Editing a minibinder against an anti-sigma B factor antagonist

We start with a 79-residue minibinder that lays two helices against its target, the anti-sigma B factor antagonist from Solidesulfovibrio carbinolicus.

Here is the target: MNNTNTAVTIALTGDITHANSSQWHERLLAALHDVKGLVVDAADLRMLSSAGLRMLLLLHRTAASRGQLLALASLPAAARDVMSVTGFLQHFAVYDNVEEAQKVLQAQP

And here is the starting design: EEEEEEEEEFEEEDLKEQLRINMKVMRALKKKIEIIKQSGDDDRELYDRLKKYLQVSEIEYKKLEEELEEEEEEEEEEE

In silico complex, binder last:
Amino acid sequence: MNNTNTAVTIALTGDITHANSSQWHERLLAALHDVKGLVVDAADLRMLSSAGLRMLLLLHRTAASRGQLLALASLPAAARDVMSVTGFLQHFAVYDNVEEAQKVLQAQP
Amino acid sequence: EEEEEEEEEFEEEDLKEQLRINMKVMRALKKKIEIIKQSGDDDRELYDRLKKYLQVSEIEYKKLEEELEEEEEEEEEEE
């Protein structure tokens, strides 16, 4: 039986800034270890600075290089608007909630 | 010791890249805010969110600049 058939969910919360983006990157990368994919639950995300945007893009590139899936769920309107305006949103699979993201990720072959 | 020097170079390049992305974000936010003002778009919720984000991004830019200057000054003092 494969231990890689699960998509895990990790909450991304608070203000993601240059001061803490590396710690979040390490935490999210650790969550990607030995799993099919990762759902980033952004329901309690208050602020995603440019450092946070870069961290998520690096995370996306790493997941893609490993054949792992990455989804963002429950993005607050503020973060979604900024990602849309800056052109970063198009790089990510985005869902209204964690349940929807998990269904999609687990349905992938 | 060589790994420490390589890590400092990587962190400096990372800070410079963060500054570039932050500047791109600030420019995009300023442009969108101006478009909303000129078009008479009455989406005050969006306008307020973008202005708040711009404020935070400007503070972040200054902090990143200070961190980069501190790393450059430390390198100059190590002769």

On the binder's first helix, D14, E17, Q18 and I21 gather around target R54, while I21, N22 and V25 meet target S50. Farther along, A28 and K32 rest on target T86 and V85. On the second helix, R49 touches target A78, Y53 lies among target M47, S49 and V82, and E60, L64 and E67 line up along a target loop at H18.

Every structure and outcome here comes from computation, and none from a measurement at the bench. We compare each mutant with the best design so far, which we call the parent sequence.

Our first mutant combines R49E and Y53E, and computed binding goes down. In the parent sequence, R49 rests on target A78, and Y53 both packs against the target and hydrogen bonds to the backbone of its L48. The mutant has no reliable placement. Losing the ring or adding negative charge could be responsible, but we cannot separate the two edits.

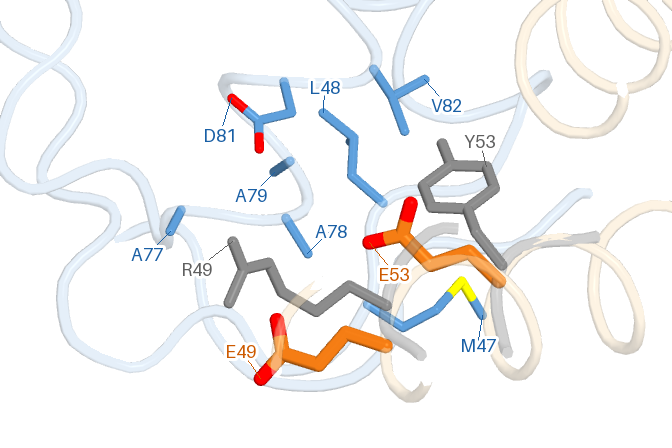
Binder edits R49E and Y53E near target M47, L48, A78 and V82, with old side chains in gray, new ones in orange and target residues in blue. Dashes in these pictures mark polar contacts in a single prediction; the text goes by what most predictions agree on, which may be fewer bonds.

Next come L29H and E60F, and computed binding goes down sharply. L29, on the first helix, only grazes target V82, whereas E60 lies against target T17 and H18 and hydrogen bonds to the H18 backbone. Phenylalanine cannot make that bond, which is a plausible cause, though the mutant's position is uncertain and L29H may contribute.

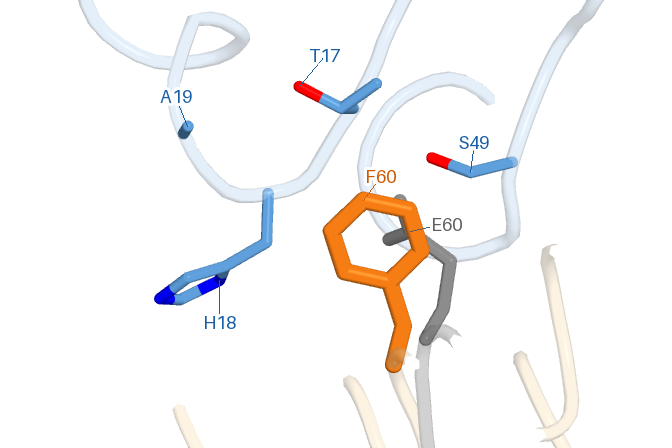
Binder edit E60F beside target T17, H18, A19 and S49.

With I21H alone, on the first helix, computed binding goes up. Isoleucine touches target S50 and R54. Histidine keeps both, reaches target L53 and F88, and adds a hydrogen bond to the S50 backbone. A flat ring with polar nitrogens seems to suit a spot that offers both greasy side chains and an exposed backbone. Elsewhere, binder E17 gains a salt bridge to target R54, and binder L50 and E67 settle against target V85 and H18. We carry I21H forward.

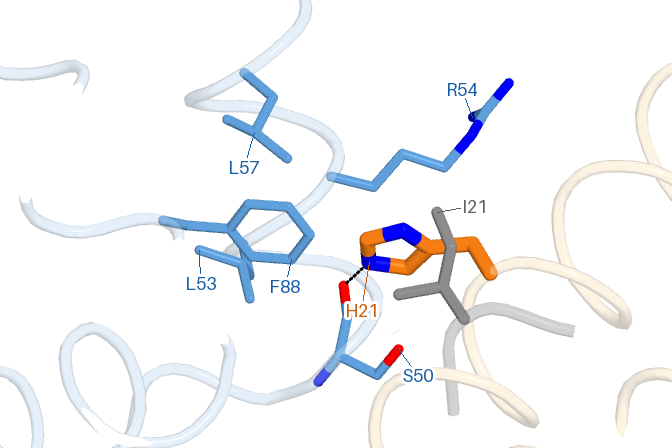
Binder edit I21H among target S50, L53, R54 and F88.

K63D reverses a charge on the second helix, and computed binding stays about level. Neither lysine nor aspartate makes lasting contact with the target, so we leave the parent sequence as it is.

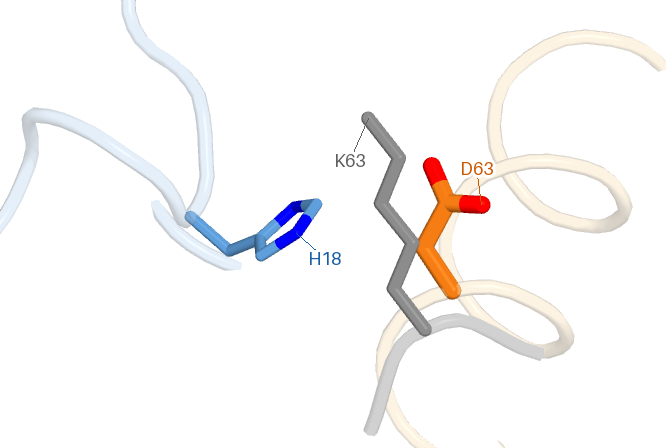
Binder edit K63D with target H18.

Pairing D14A with L64I sends computed binding up. Alanine gives up the salt bridge from binder D14 to target R54, and isoleucine leans on target H18 as leucine does. Binder Q18 shifts its packing from target R54 to A51, binder S57 gains a hydrogen bond to target S50, and binder E67 stops packing against H18. The helices may be seating a little differently, but neither edit can take the credit alone. Both join I21H in the parent sequence.

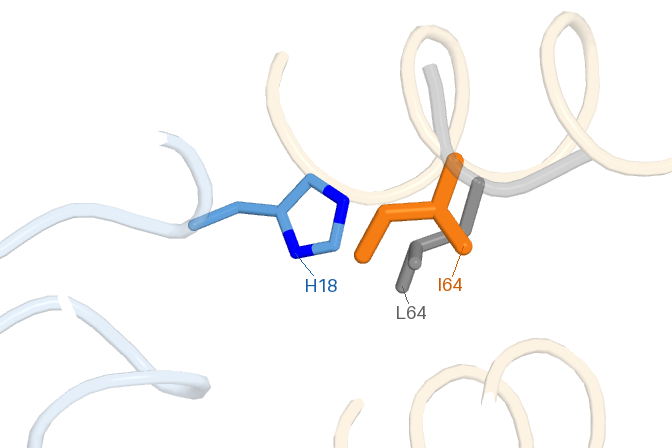
Binder edit L64I next to target H18.

Now we take S57L with E60L, and computed binding goes a long way down. In this parent sequence, E60 hydrogen bonds to the backbone of target H18, S50 and A51, and also to target S49, while S57 bonds to target S50. Leucine side chains can do none of this, which probably explains why the prediction finds no settled arrangement.

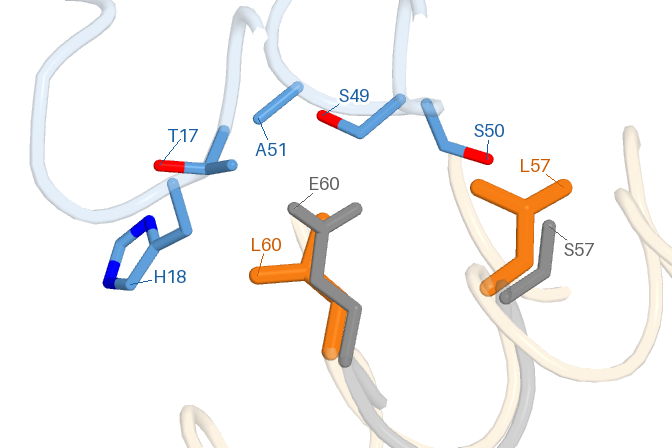
Binder edits S57L and E60L, overlaid on the parent sequence's pose, near target H18, S49, S50 and A51.

Y53H leaves computed binding roughly unchanged. Tyrosine bonds to the backbone of target L48, S49 and S50. Histidine retains the L48 bond and still lies against target S49 and V82, so a smaller polar ring appears to be enough. With no gain, Y53 stays.

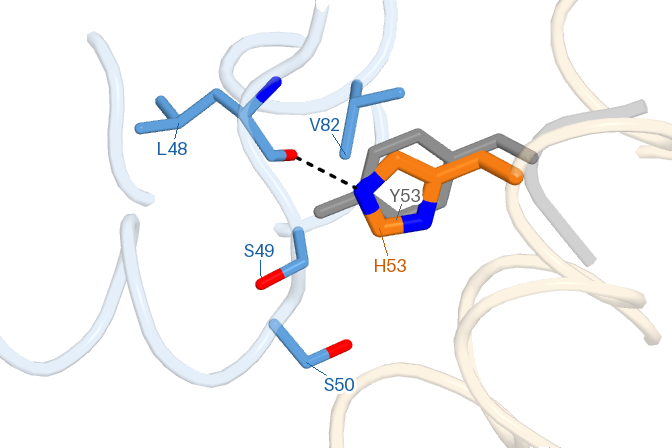
Binder edit Y53H with target L48, S49, S50 and V82.

When L46H comes with E60F, computed binding goes down steeply. L46, on the second helix, normally touches target D81, but we have no trustworthy picture of the new contacts. Phenylalanine again removes the carboxylate at position 60, and again a second edit clouds the blame.

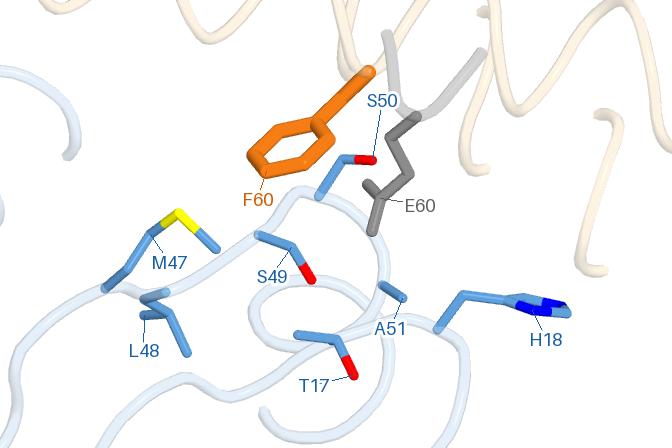
Binder edit E60F near target T17, H18, S49, S50 and A51.

E60A comes on its own, and computed binding goes far down. Alanine makes no lasting contact with the target, so the bonds to target H18, S49, S50 and A51 are gone. This isolates position 60. A carboxylate can accept hydrogen bonds from several backbone amides at once, and here it probably ties the target's H18 loop and the start of its S50 helix to the binder.

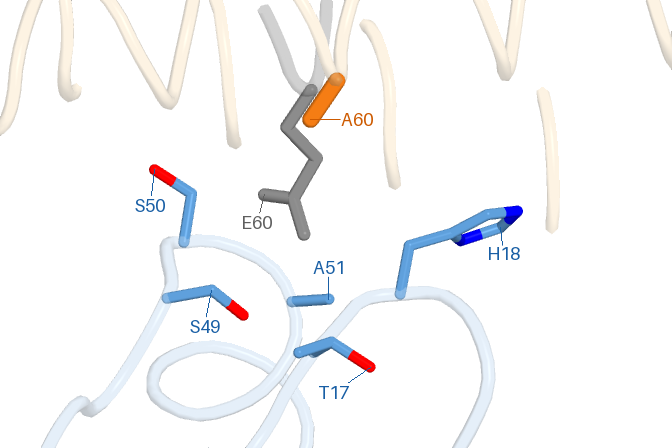
Binder edit E60A facing target H18, S49, S50 and A51.

The mutant with L46N and E67F also takes computed binding down a great deal. These edits lie at opposite ends of the second helix's contact face, where L46 meets target D81 and E67 hydrogen bonds to target H18. Asparagine offers less nonpolar surface, and phenylalanine cannot supply the bond. Without a dependable pose, we cannot tell which matters more.

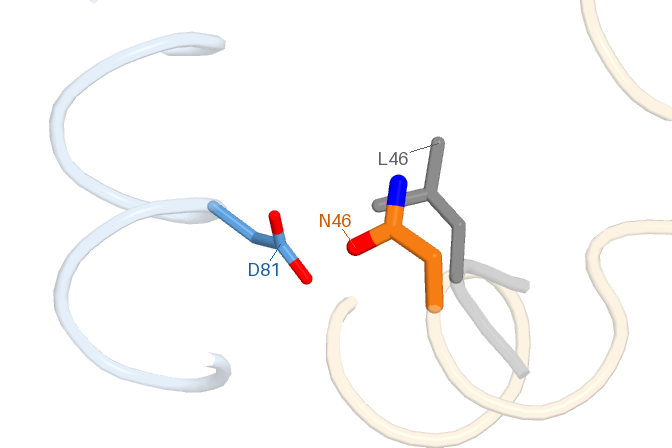
Binder edit L46N, overlaid on the parent sequence's pose, beside target D81.

Back on the first helix, H21R drives computed binding down sharply. Histidine's bond to the target S50 backbone disappears, along with its packing against target L53 and F88. Arginine still touches target R54, but that puts two positive charges close together, and they likely repel. Binder Q18, S57 and E60 also lose contacts around target S50 and A51, so the disturbance reaches both helices.

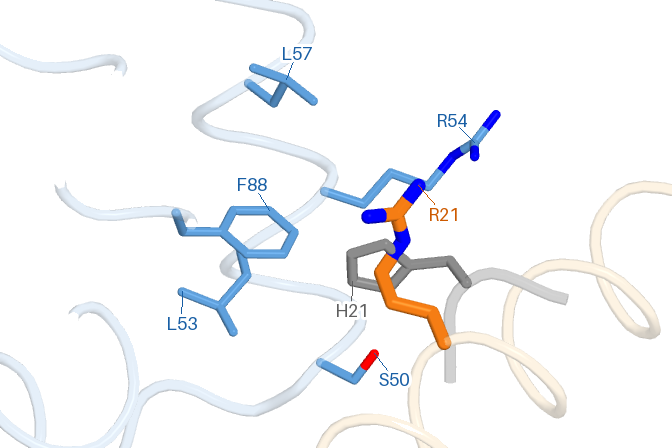
Binder edit H21R among target S50, L53, R54 and F88.

With A28V and L46M, computed binding holds about steady. Valine keeps alanine's contact with target T86 and adds V85, methionine takes leucine's place against target D81, and binder L50 picks up target D81 and V82. Extra contacts, then, need not improve the prediction. We keep neither edit.

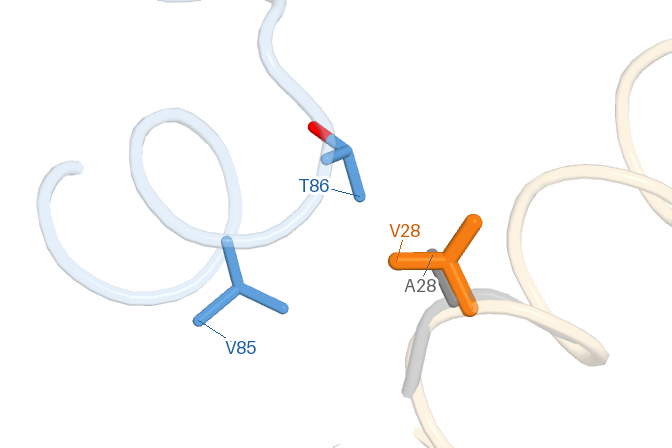
Binder edit A28V against target V85 and T86.

S57I together with E60W brings computed binding down heavily. The serine and glutamate that hydrogen bond around target S50 give way to larger, mostly nonpolar side chains, and the binder can no longer be placed with confidence. Crowding may play a part, but E60A suggests that losing the carboxylate is damaging enough.

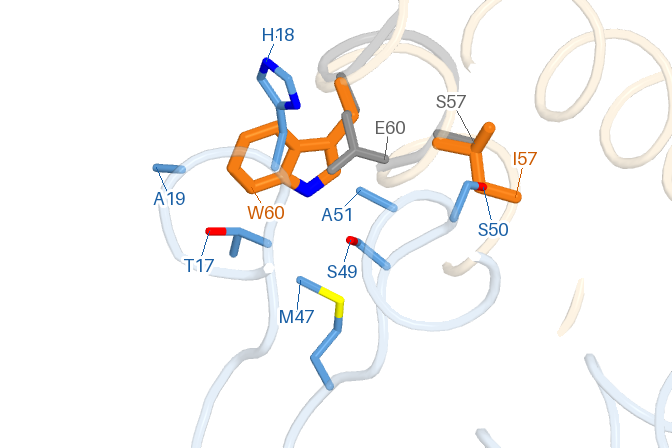
Binder edits S57I and E60W, overlaid on the parent sequence's pose, near target H18, S49, S50 and A51.

For H21N plus Y53L, computed binding goes down by a wide margin. Asparagine preserves the bond to the target S50 backbone and the contact with R54, but no longer reaches target L53 or F88. Leucine at binder position 53 touches only target V82, without tyrosine's backbone bonds. Binder N22 and E60 gain bonds to target S50, while binder S57 loses its own and Q18 leaves target A51. Either missing ring, or both, could account for the drop.

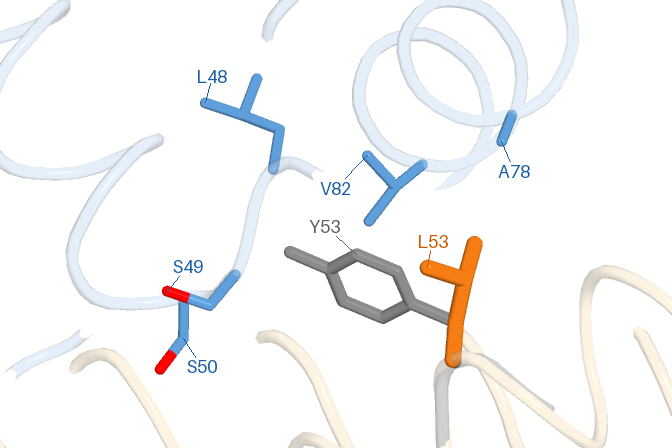
Binder edit Y53L with target L48, S49, S50 and V82.

E60R swaps a negative charge for a positive one, and computed binding goes far down. Arginine touches and hydrogen bonds to target H18, but it is a donor and does not reproduce glutamate's backbone bonds. Binder S57 loses its bond to target S50, and binder I64 and E67 let go of H18. Being long and polar is apparently not enough here.

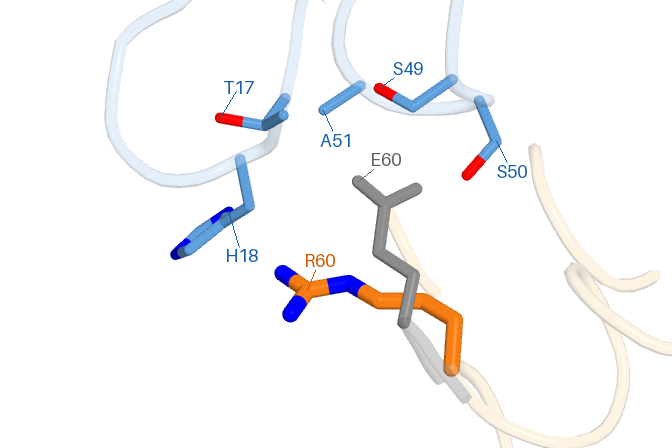
Binder edit E60R facing target H18, S49, S50 and A51.

Combining V25T and E60S pushes computed binding down strongly, and no convincing complex emerges. Threonine adds a hydroxyl where V25 now rests on target T86. Serine can hydrogen bond, but it is uncharged and probably too short to link target H18 with S50 and A51 as glutamate does. The share due to V25T is unknown.

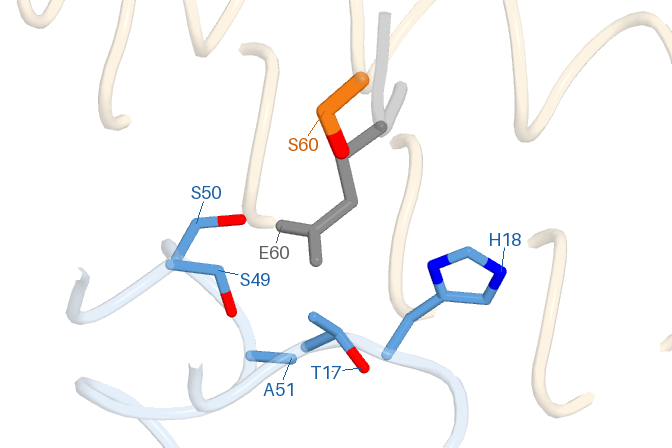
Binder edit E60S near target H18, S49, S50 and A51.

Then we have K24M with K63D, and computed binding goes up. K24, on the first helix, has no stable target contact, whereas methionine lies against target F88, and its flexible, nonpolar side chain is a natural partner for an aromatic ring. Position 63 still makes no lasting contact. Since K63D alone changes little in an earlier parent sequence, K24M is the likelier source of the gain. Both edits are carried forward.

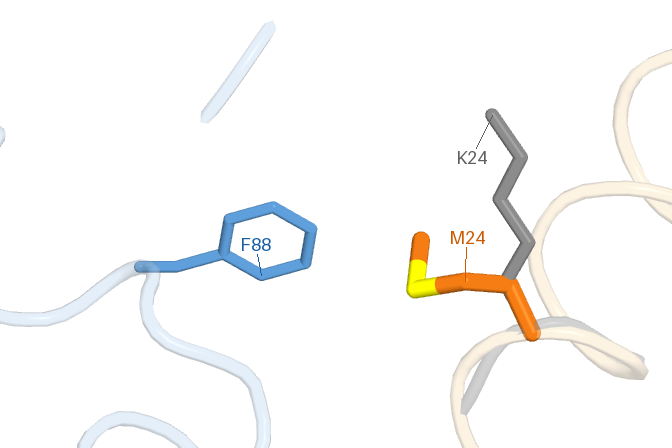
Binder edit K24M beside target F88.

With E17I and E60A, computed binding goes down steeply. The edits remove the carboxylates behind the salt bridge to target R54 and the backbone bonds at target H18, S50 and A51, leaving the binder's placement unresolved. E60A is already very costly alone, so we learn little about E17I.

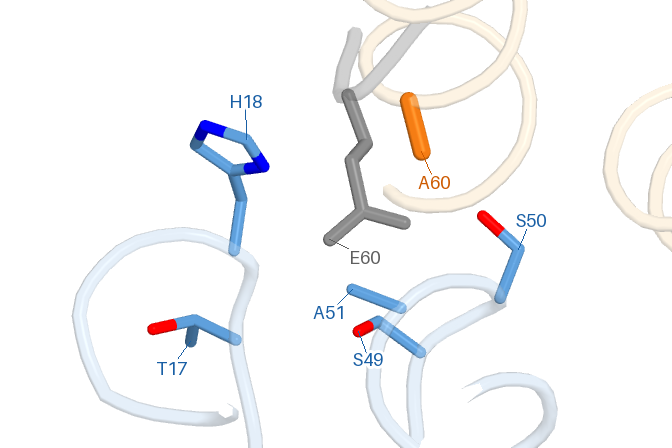
Binder edit E60A with target T17, H18, S49, S50 and A51.

The single edit I64S takes computed binding a long way down. Isoleucine lies against target H18, and with serine there is no reliable pose. Leucine and isoleucine both make this contact, which suggests that the histidine ring needs a sizeable nonpolar neighbour.

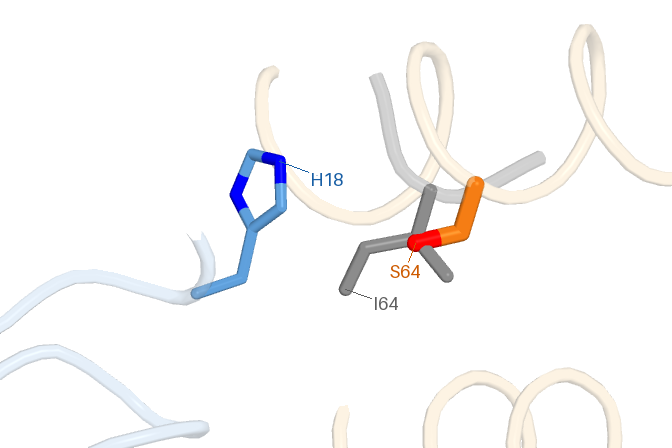
Binder edit I64S next to target H18.

Our best design is therefore the one carrying D14A, I21H, K24M, K63D and L64I. Its computed binding is far above that of the starting design, and its interface is predicted with confidence.

Here is its sequence: EEEEEEEEEFEEEALKEQLRHNMMVMRALKKKIEIIKQSGDDDRELYDRLKKYLQVSEIEYKDIEEELEEEEEEEEEEE

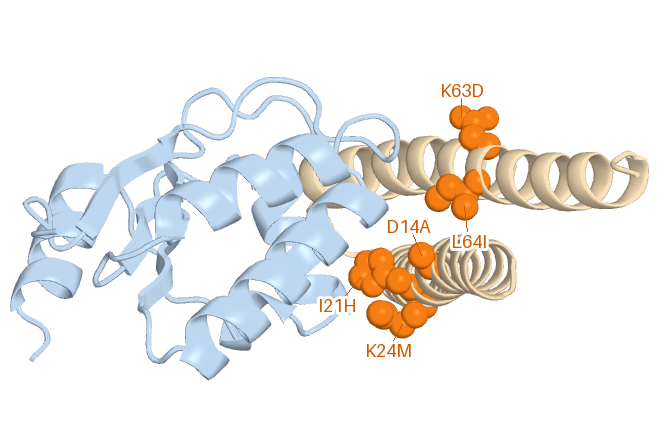
The whole final complex, with the target in pale blue, the binder in pale orange and the side chains changed by D14A, I21H, K24M, K63D and L64I as orange spheres.

So what does this target want from a binder? Most clearly, the predictions favor glutamate at binder position 60, bonding to the backbone of target H18, S50 and A51, with an aliphatic side chain such as isoleucine at 64 against H18. They favor histidine at binder position 21, where it combines a backbone bond with packing, and probably methionine at 24 against target F88. At binder position 53, a ring that can hydrogen bond, either tyrosine or histidine, serves about equally well. Binder E17, L46, S57 and E67 supply supporting contacts, though none is tested alone.

The predictions argue against replacing E60, whether with something small, greasy or positive, against arginine at 21 beside target R54, and against a small polar residue at 64. Mutants that remove the ring at 53 also fare worse, though always with a second edit. Overall, they favor a binder that satisfies the target's exposed backbone around H18 and S50 and places nonpolar packing on either side.